# A minibinder for a Bacillales minor capsid protein

The target was a minor capsid protein from Bacillales, possibly a single domain of it.

Target sequence: MTLDFMLKLNQLINSLDLYAPCKIGVLGEEESLSIMSMPGGEETVYFDGVRDKDYQVQVNAKSRNHNNCFNALTTIYQTLENLTDLPSDNGSYDFQGITTQSLPSLVMQDEDGFFIYQLSISAKITIYEGVS

Starting binder sequence: NNVDGEEIEVRFRVDEENAEAEVEVRLPRGEPVVLPLAKLPLDRARRNPEIFVRMVRRRLERLADKITPEVIEESIRQFRELIAELQ

Here is the predicted structure of the unmutated complex.
């Protein structure tokens, strides 16, 4: 059973019809959005192998227009902080909530004139152990 | 003398410092051992109780070889009462 949290998050972000589609992984060469899981966060492992995880996610926005980046990331974090549920399709996790760790901020401008902004969030999820 | 049955208890404890509801089980075989089962954020459970009821039920059902359906349903009722008292 594969953890499908990042897939569900990516689907939600794409439903917002922002300035560019979002994908899991690295930013594209042009106008783009991406999400990436990050190491860290607290984890509690229970006696039955279930774990509660502060699942760290980085959201990146790339655009030649600062406002595209800032407005997209602002829409994302506001949507996520108000989110009541984000259910798994395969039962790999249960969703408890999302909080913002770092508000949208400029990280860099690349040589082609694209600005790169970043938002950091933490998702508190319960991860169920798969059986093989 | 005491009855030599297996009695499994589920209890809910409020951790005010961390604003969490802790779900614990007491397993009677050998020495009764209190084991944490889940920790749930109280403010979200109050705002969206049915989502967290589903989570608690799912966690208890993983113990179905040690806990009866009647205990599960009573535990869910107690969890709902705990959330309602926080409103």

All structures and binding effects described here were predicted computationally, and none was measured.

## The loop before helix 2 and its neighbors

The first step made the binder replacement N48->H, where the asparagine had rested against target T84. Predicted affinity was higher, and this became the running best. Histidine kept the contact, while binder R44 gained a hydrogen bond to the T84 backbone, a possible source of the benefit.

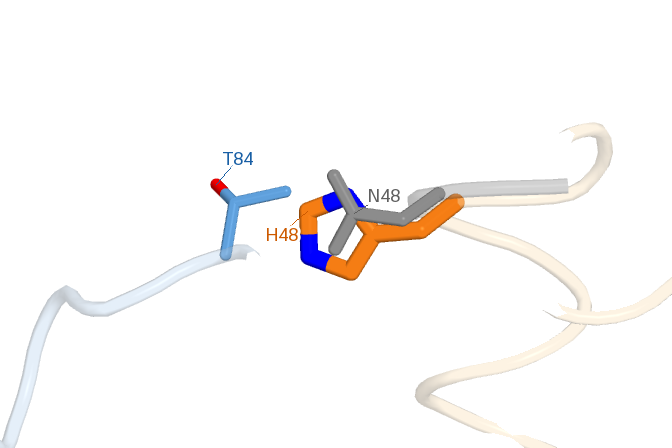
N48->H beside target T84, with the old side chain gray, the new one orange and target residues blue. Only one of the repeated predictions is pictured each time, with dashes for its possible hydrogen bonds; only those that persist from model to model count as bonds in the text.

Step 2 combined E9->T, F12->L and P36->Q; only the proline had steadily touched the target, at Y46. The calculation strongly disfavored the set. No reliable complex emerged to show which replacement was responsible.

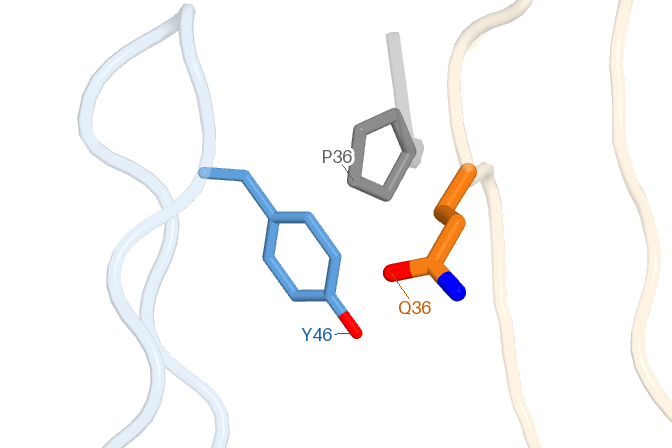
P36->Q beside target Y46.

Step 3 joined H48->N, beside target T84, with R58->G and R62->N in helix 2. The arginines had formed salt bridges to target D94 and D48, respectively, and both lay against target Y128. Predicted affinity was far lower. The binder could not be placed reliably, plausibly because those charge pairs were gone.

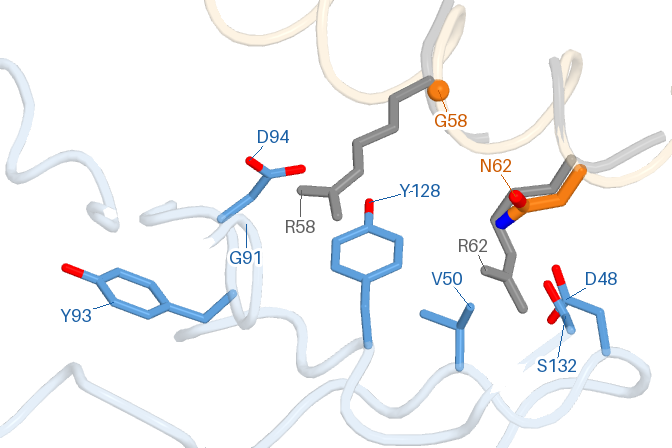
R58->G and R62->N overlaid on the earlier pose, near target D48, D94 and Y128.

## The binder's sheet

In step 4, P41->S replaced a strand 3 proline touching target Q96. The variant was inferior by the score. Serine made a backbone hydrogen bond to Q96, but contacts with target F47, G91 and F95 were lost elsewhere, suggesting that proline's rigidity had helped seat the binder.

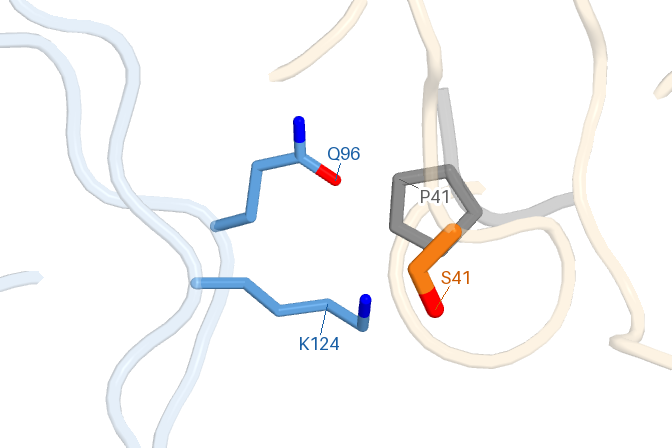
P41->S near target Q96 and K124.

Step 5 made F12->L alone, at a strand 1 position without steady target contact. It was predicted to impair binding greatly. Leucine made no steady contact either, but binder V25 and L37 left target F47, and binder K39 lost its backbone bond to target Y46. The phenylalanine probably supported the sheet, which might also explain step 2.

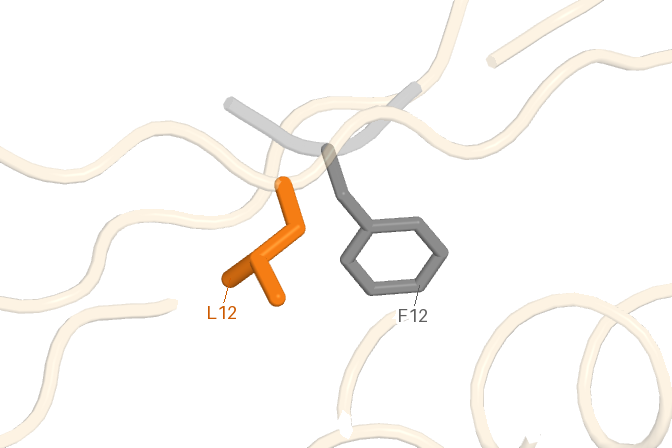
F12->L, with no target residue close enough to draw.

Step 6, A38->M, lengthened a strand 3 side chain that had grazed target Y46. Predicted affinity was lower. Methionine only brushed target Y46 and D52. Binder K39 gained contact with D52, but contacts with target F47, F95 and Y128 were lost, so the added bulk may have shifted the fit.

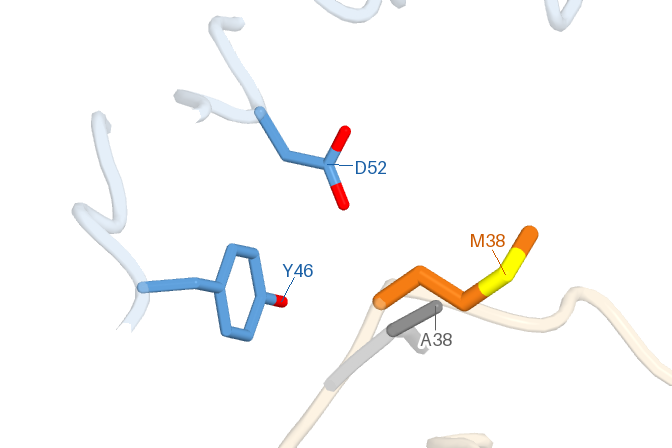
A38->M near target Y46 and D52.

## The helical face

Step 7 combined A38->M with R44->F and I51->A. In helix 1, R44 had hydrogen-bonded to the target backbone at T84 and Q96; in helix 2, I51 had touched target T84 and D85. The result was far inferior by the score. Methionine remained peripheral, alanine made no steady contact, and phenylalanine lay against Q96 without replacing the hydrogen bonds. Both lost bonding and lost packing probably mattered.

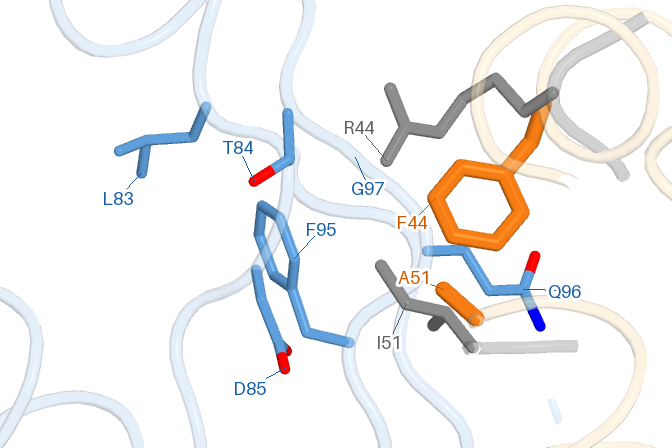
R44->F and I51->A near target T84, D85 and Q96.

Step 8 made F52->L, M55->L and R62->I along helix 2. F52 had touched target Q96, M55 had covered target D94 through Q96, and R62 had paired with target D48. The calculation heavily disfavored the variant and gave no dependable arrangement. As in step 3, losing R62 was a plausible cause, but it was not isolated.

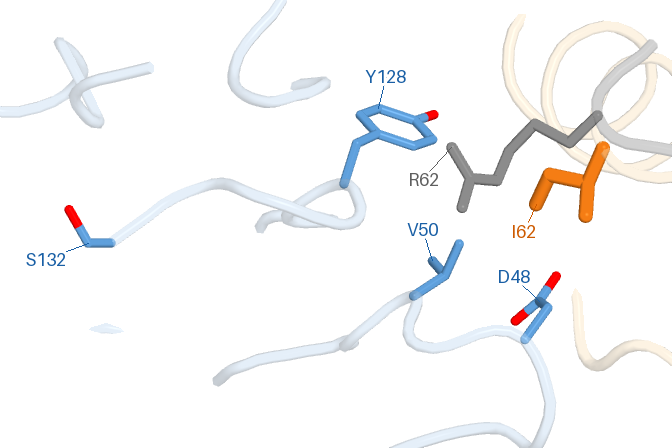
R62->I near target D48, V50 and Y128.

Step 9 combined A45->I in helix 1, H48->N in the loop and I83->V in helix 3. Only the histidine had steadily touched the target, at T84. The set was predicted to improve binding and became the running best.

The restored asparagine hydrogen-bonded to the T84 backbone. Binder R44 exchanged its backbone partners for target I98, binder R47 bonded to the backbone of target E81, and binder I51 traded target T84 for F95. Neither I45 nor V83 made steady contact. Since they were now the only differences from the start, one or both probably helped indirectly, perhaps by adjusting how the helices sat.

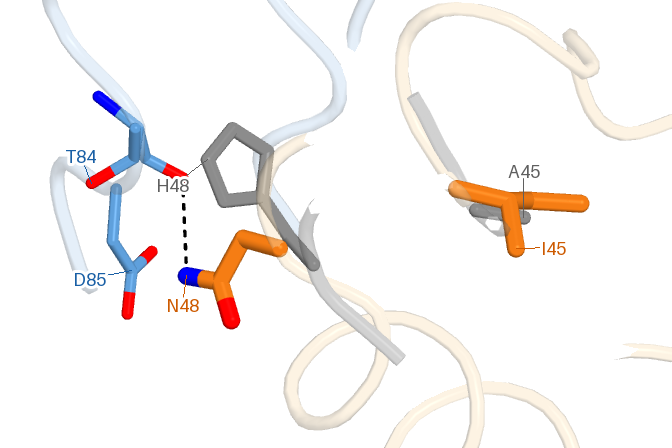
H48->N and A45->I, with target T84 and D85.

Step 10 repeated A38->M, R44->F and I51->A on the new running best, where A38 grazed target Y46, R44 bonded to target I98, and I51 touched target D85 and F95. Predicted affinity was again far lower. Phenylalanine met target Q96, alanine lost contact, and the neighboring R47 bond disappeared, suggesting that this whole region had loosened.

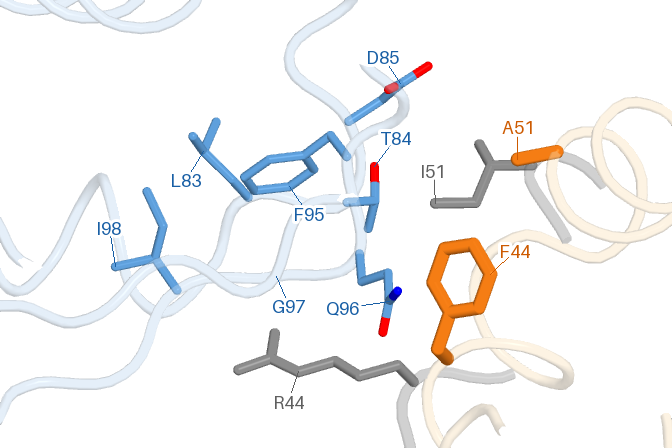
R44->F and I51->A near target D85, F95, Q96 and I98.

In step 11, R59->A shortened a helix 2 arginine that had paired with target D48 and lain against target V50 and Y128. This alone was predicted to impair binding severely, and the binder's placement became uncertain. The site apparently needed the positive charge, the long side chain, or both.

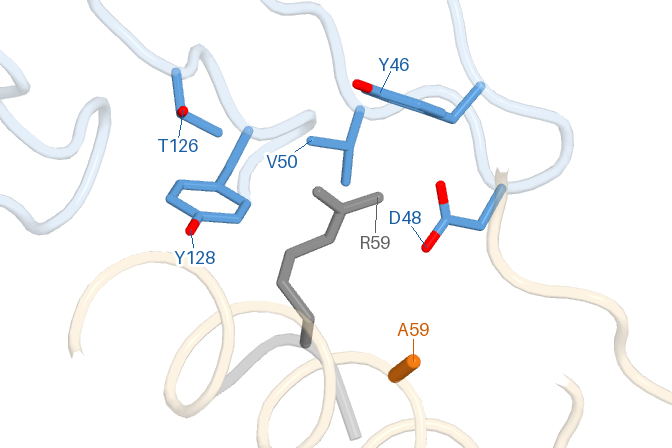
R59->A near target D48, V50 and Y128.

Step 12 made R44->Q, N48->V and R58->Y. The old residues had bonded to the target backbone at I98, T84 and G91, respectively, with R58 also pairing with target D94. By the score, the variant was far inferior. Glutamine bonded to the target Q96 backbone instead, valine touched T84 without a hydrogen bond, and tyrosine merely skimmed target Y128. The lost polar interactions offered a likely explanation.

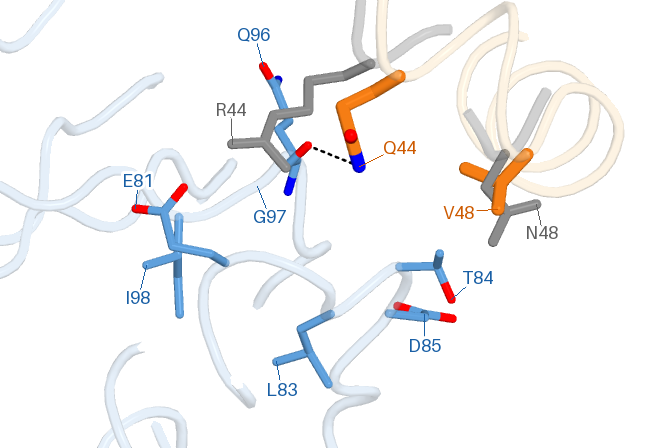
R44->Q and N48->V near target T84, Q96 and I98.

## Strand 3 against the target's aromatic pair

Step 13 made P36->Q alone, where proline had rested on target Y46. Predicted affinity was essentially unchanged, and the running best kept proline. Glutamine preserved the contact, although binder V25 left target F47. This tolerance made it an unlikely main cause of the step 2 result.

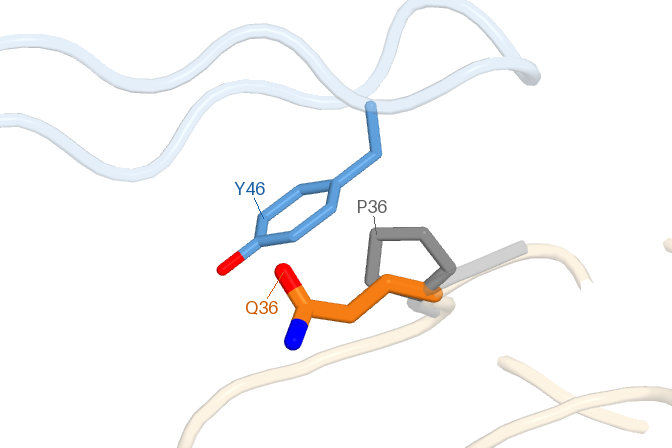
P36->Q next to target Y46.

Step 14 combined L35->V, P36->F and I51->L. L35 had touched target F47, P36 target Y46, and I51 target D85 and F95. The calculation strongly disfavored the set. Both strand positions kept their partners, while leucine at 51 made only glancing contact. Isoleucine's branching may have fitted better, though the strand replacements could also have contributed.

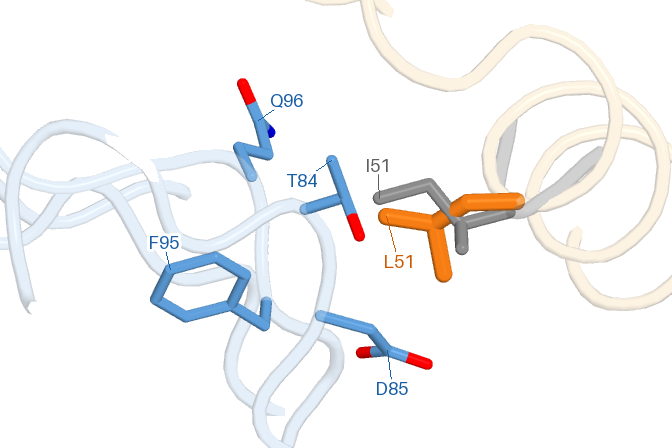
I51->L near target T84, D85 and F95.

## Helix 1 and the target backbone

Step 15 introduced R44->I, R58->D and R59->I at arginines that had engaged target I98, D94 and D48, respectively. Predicted affinity was far lower, with no trustworthy complex. None of the new side chains could reproduce those polar bonds, and aspartate may have repelled target D94.

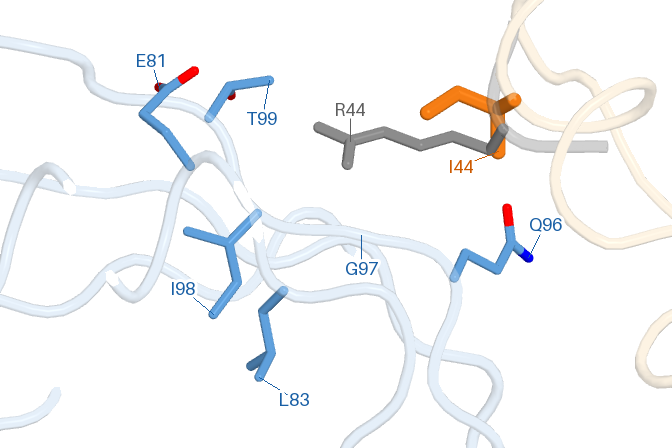
R44->I overlaid on the earlier pose, near target Q96, G97 and I98.

Step 16 made R44->L, N48->H and F52->V, whose predecessors had contacted target I98, T84 and Q96, respectively. The combination was predicted to impair binding greatly. Leucine touched Q96 and histidine touched T84, neither with a hydrogen bond, while valine lost contact. Because histidine had been favored in step 1, the other replacements seemed likelier causes.

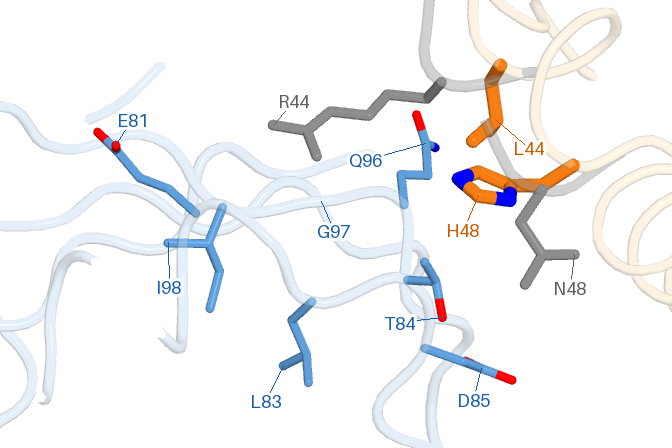
R44->L and N48->H near target T84, Q96 and I98.

Step 17 isolated R44->F, where arginine had lain against target G97 and bonded to the target I98 backbone. The variant was far inferior by the score and could not be positioned with confidence. A phenyl ring cannot donate hydrogen bonds to backbone carbonyls, which probably also contributed in steps 7 and 10.

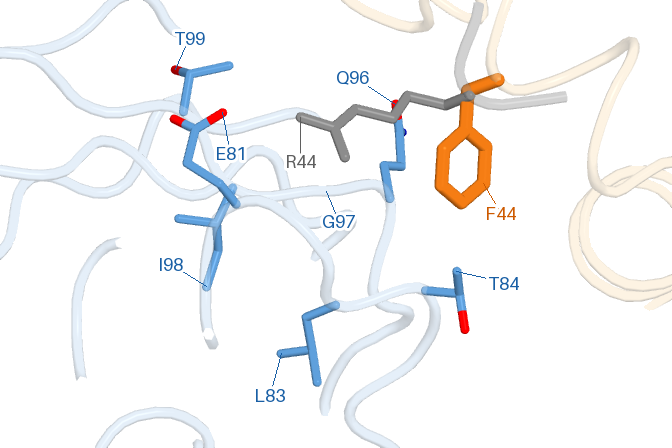
R44->F overlaid on the earlier pose, near target G97 and I98.

## The whole interface

The best design came from step 9. It differed from the start only by A45->I and I83->V, yet its predicted affinity was far higher, and its interface was modelled with confidence.

Final binder sequence: NNVDGEEIEVRFRVDEENAEAEVEVRLPRGEPVVLPLAKLPLDRIRRNPEIFVRMVRRRLERLADKITPEVIEESIRQFRELVAELQ

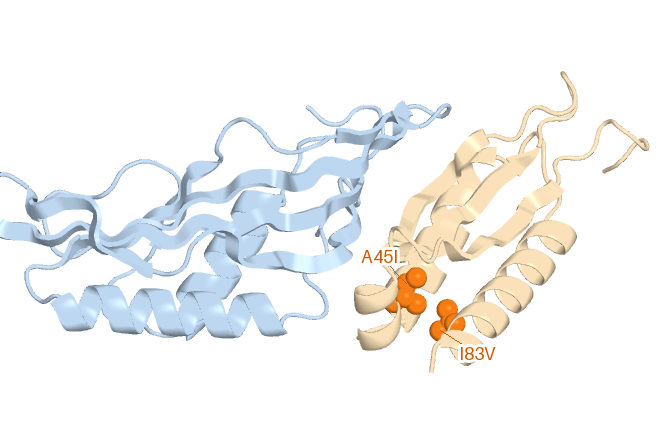
The final complex, with the target pale blue, the binder pale orange and side chains differing from the start as orange spheres.

The predictions favored long, positive side chains at binder R58, R59 and R62, facing target D48, D94 and Y128, although only R59 was tested alone. They also favored hydrogen-bond donors against the target backbone, especially binder R44, accompanied by R47 and N48. Nonpolar binder residues supplied much of the remaining contact: V25, L35, L37 and L63 around target F47, and I51, F52 and M55 along target D94 to Q96.

Around these contacts, the calculation favored keeping binder F12, P41, the small A38, and the I45 and V83 pair, while position 36 tolerated glutamine. The changes to avoid, by these predictions, were neutral or acidic residues in place of the tested arginines, added bulk at 38, a smaller side chain at 12, and combinations that reshaped or trimmed I51 or F52.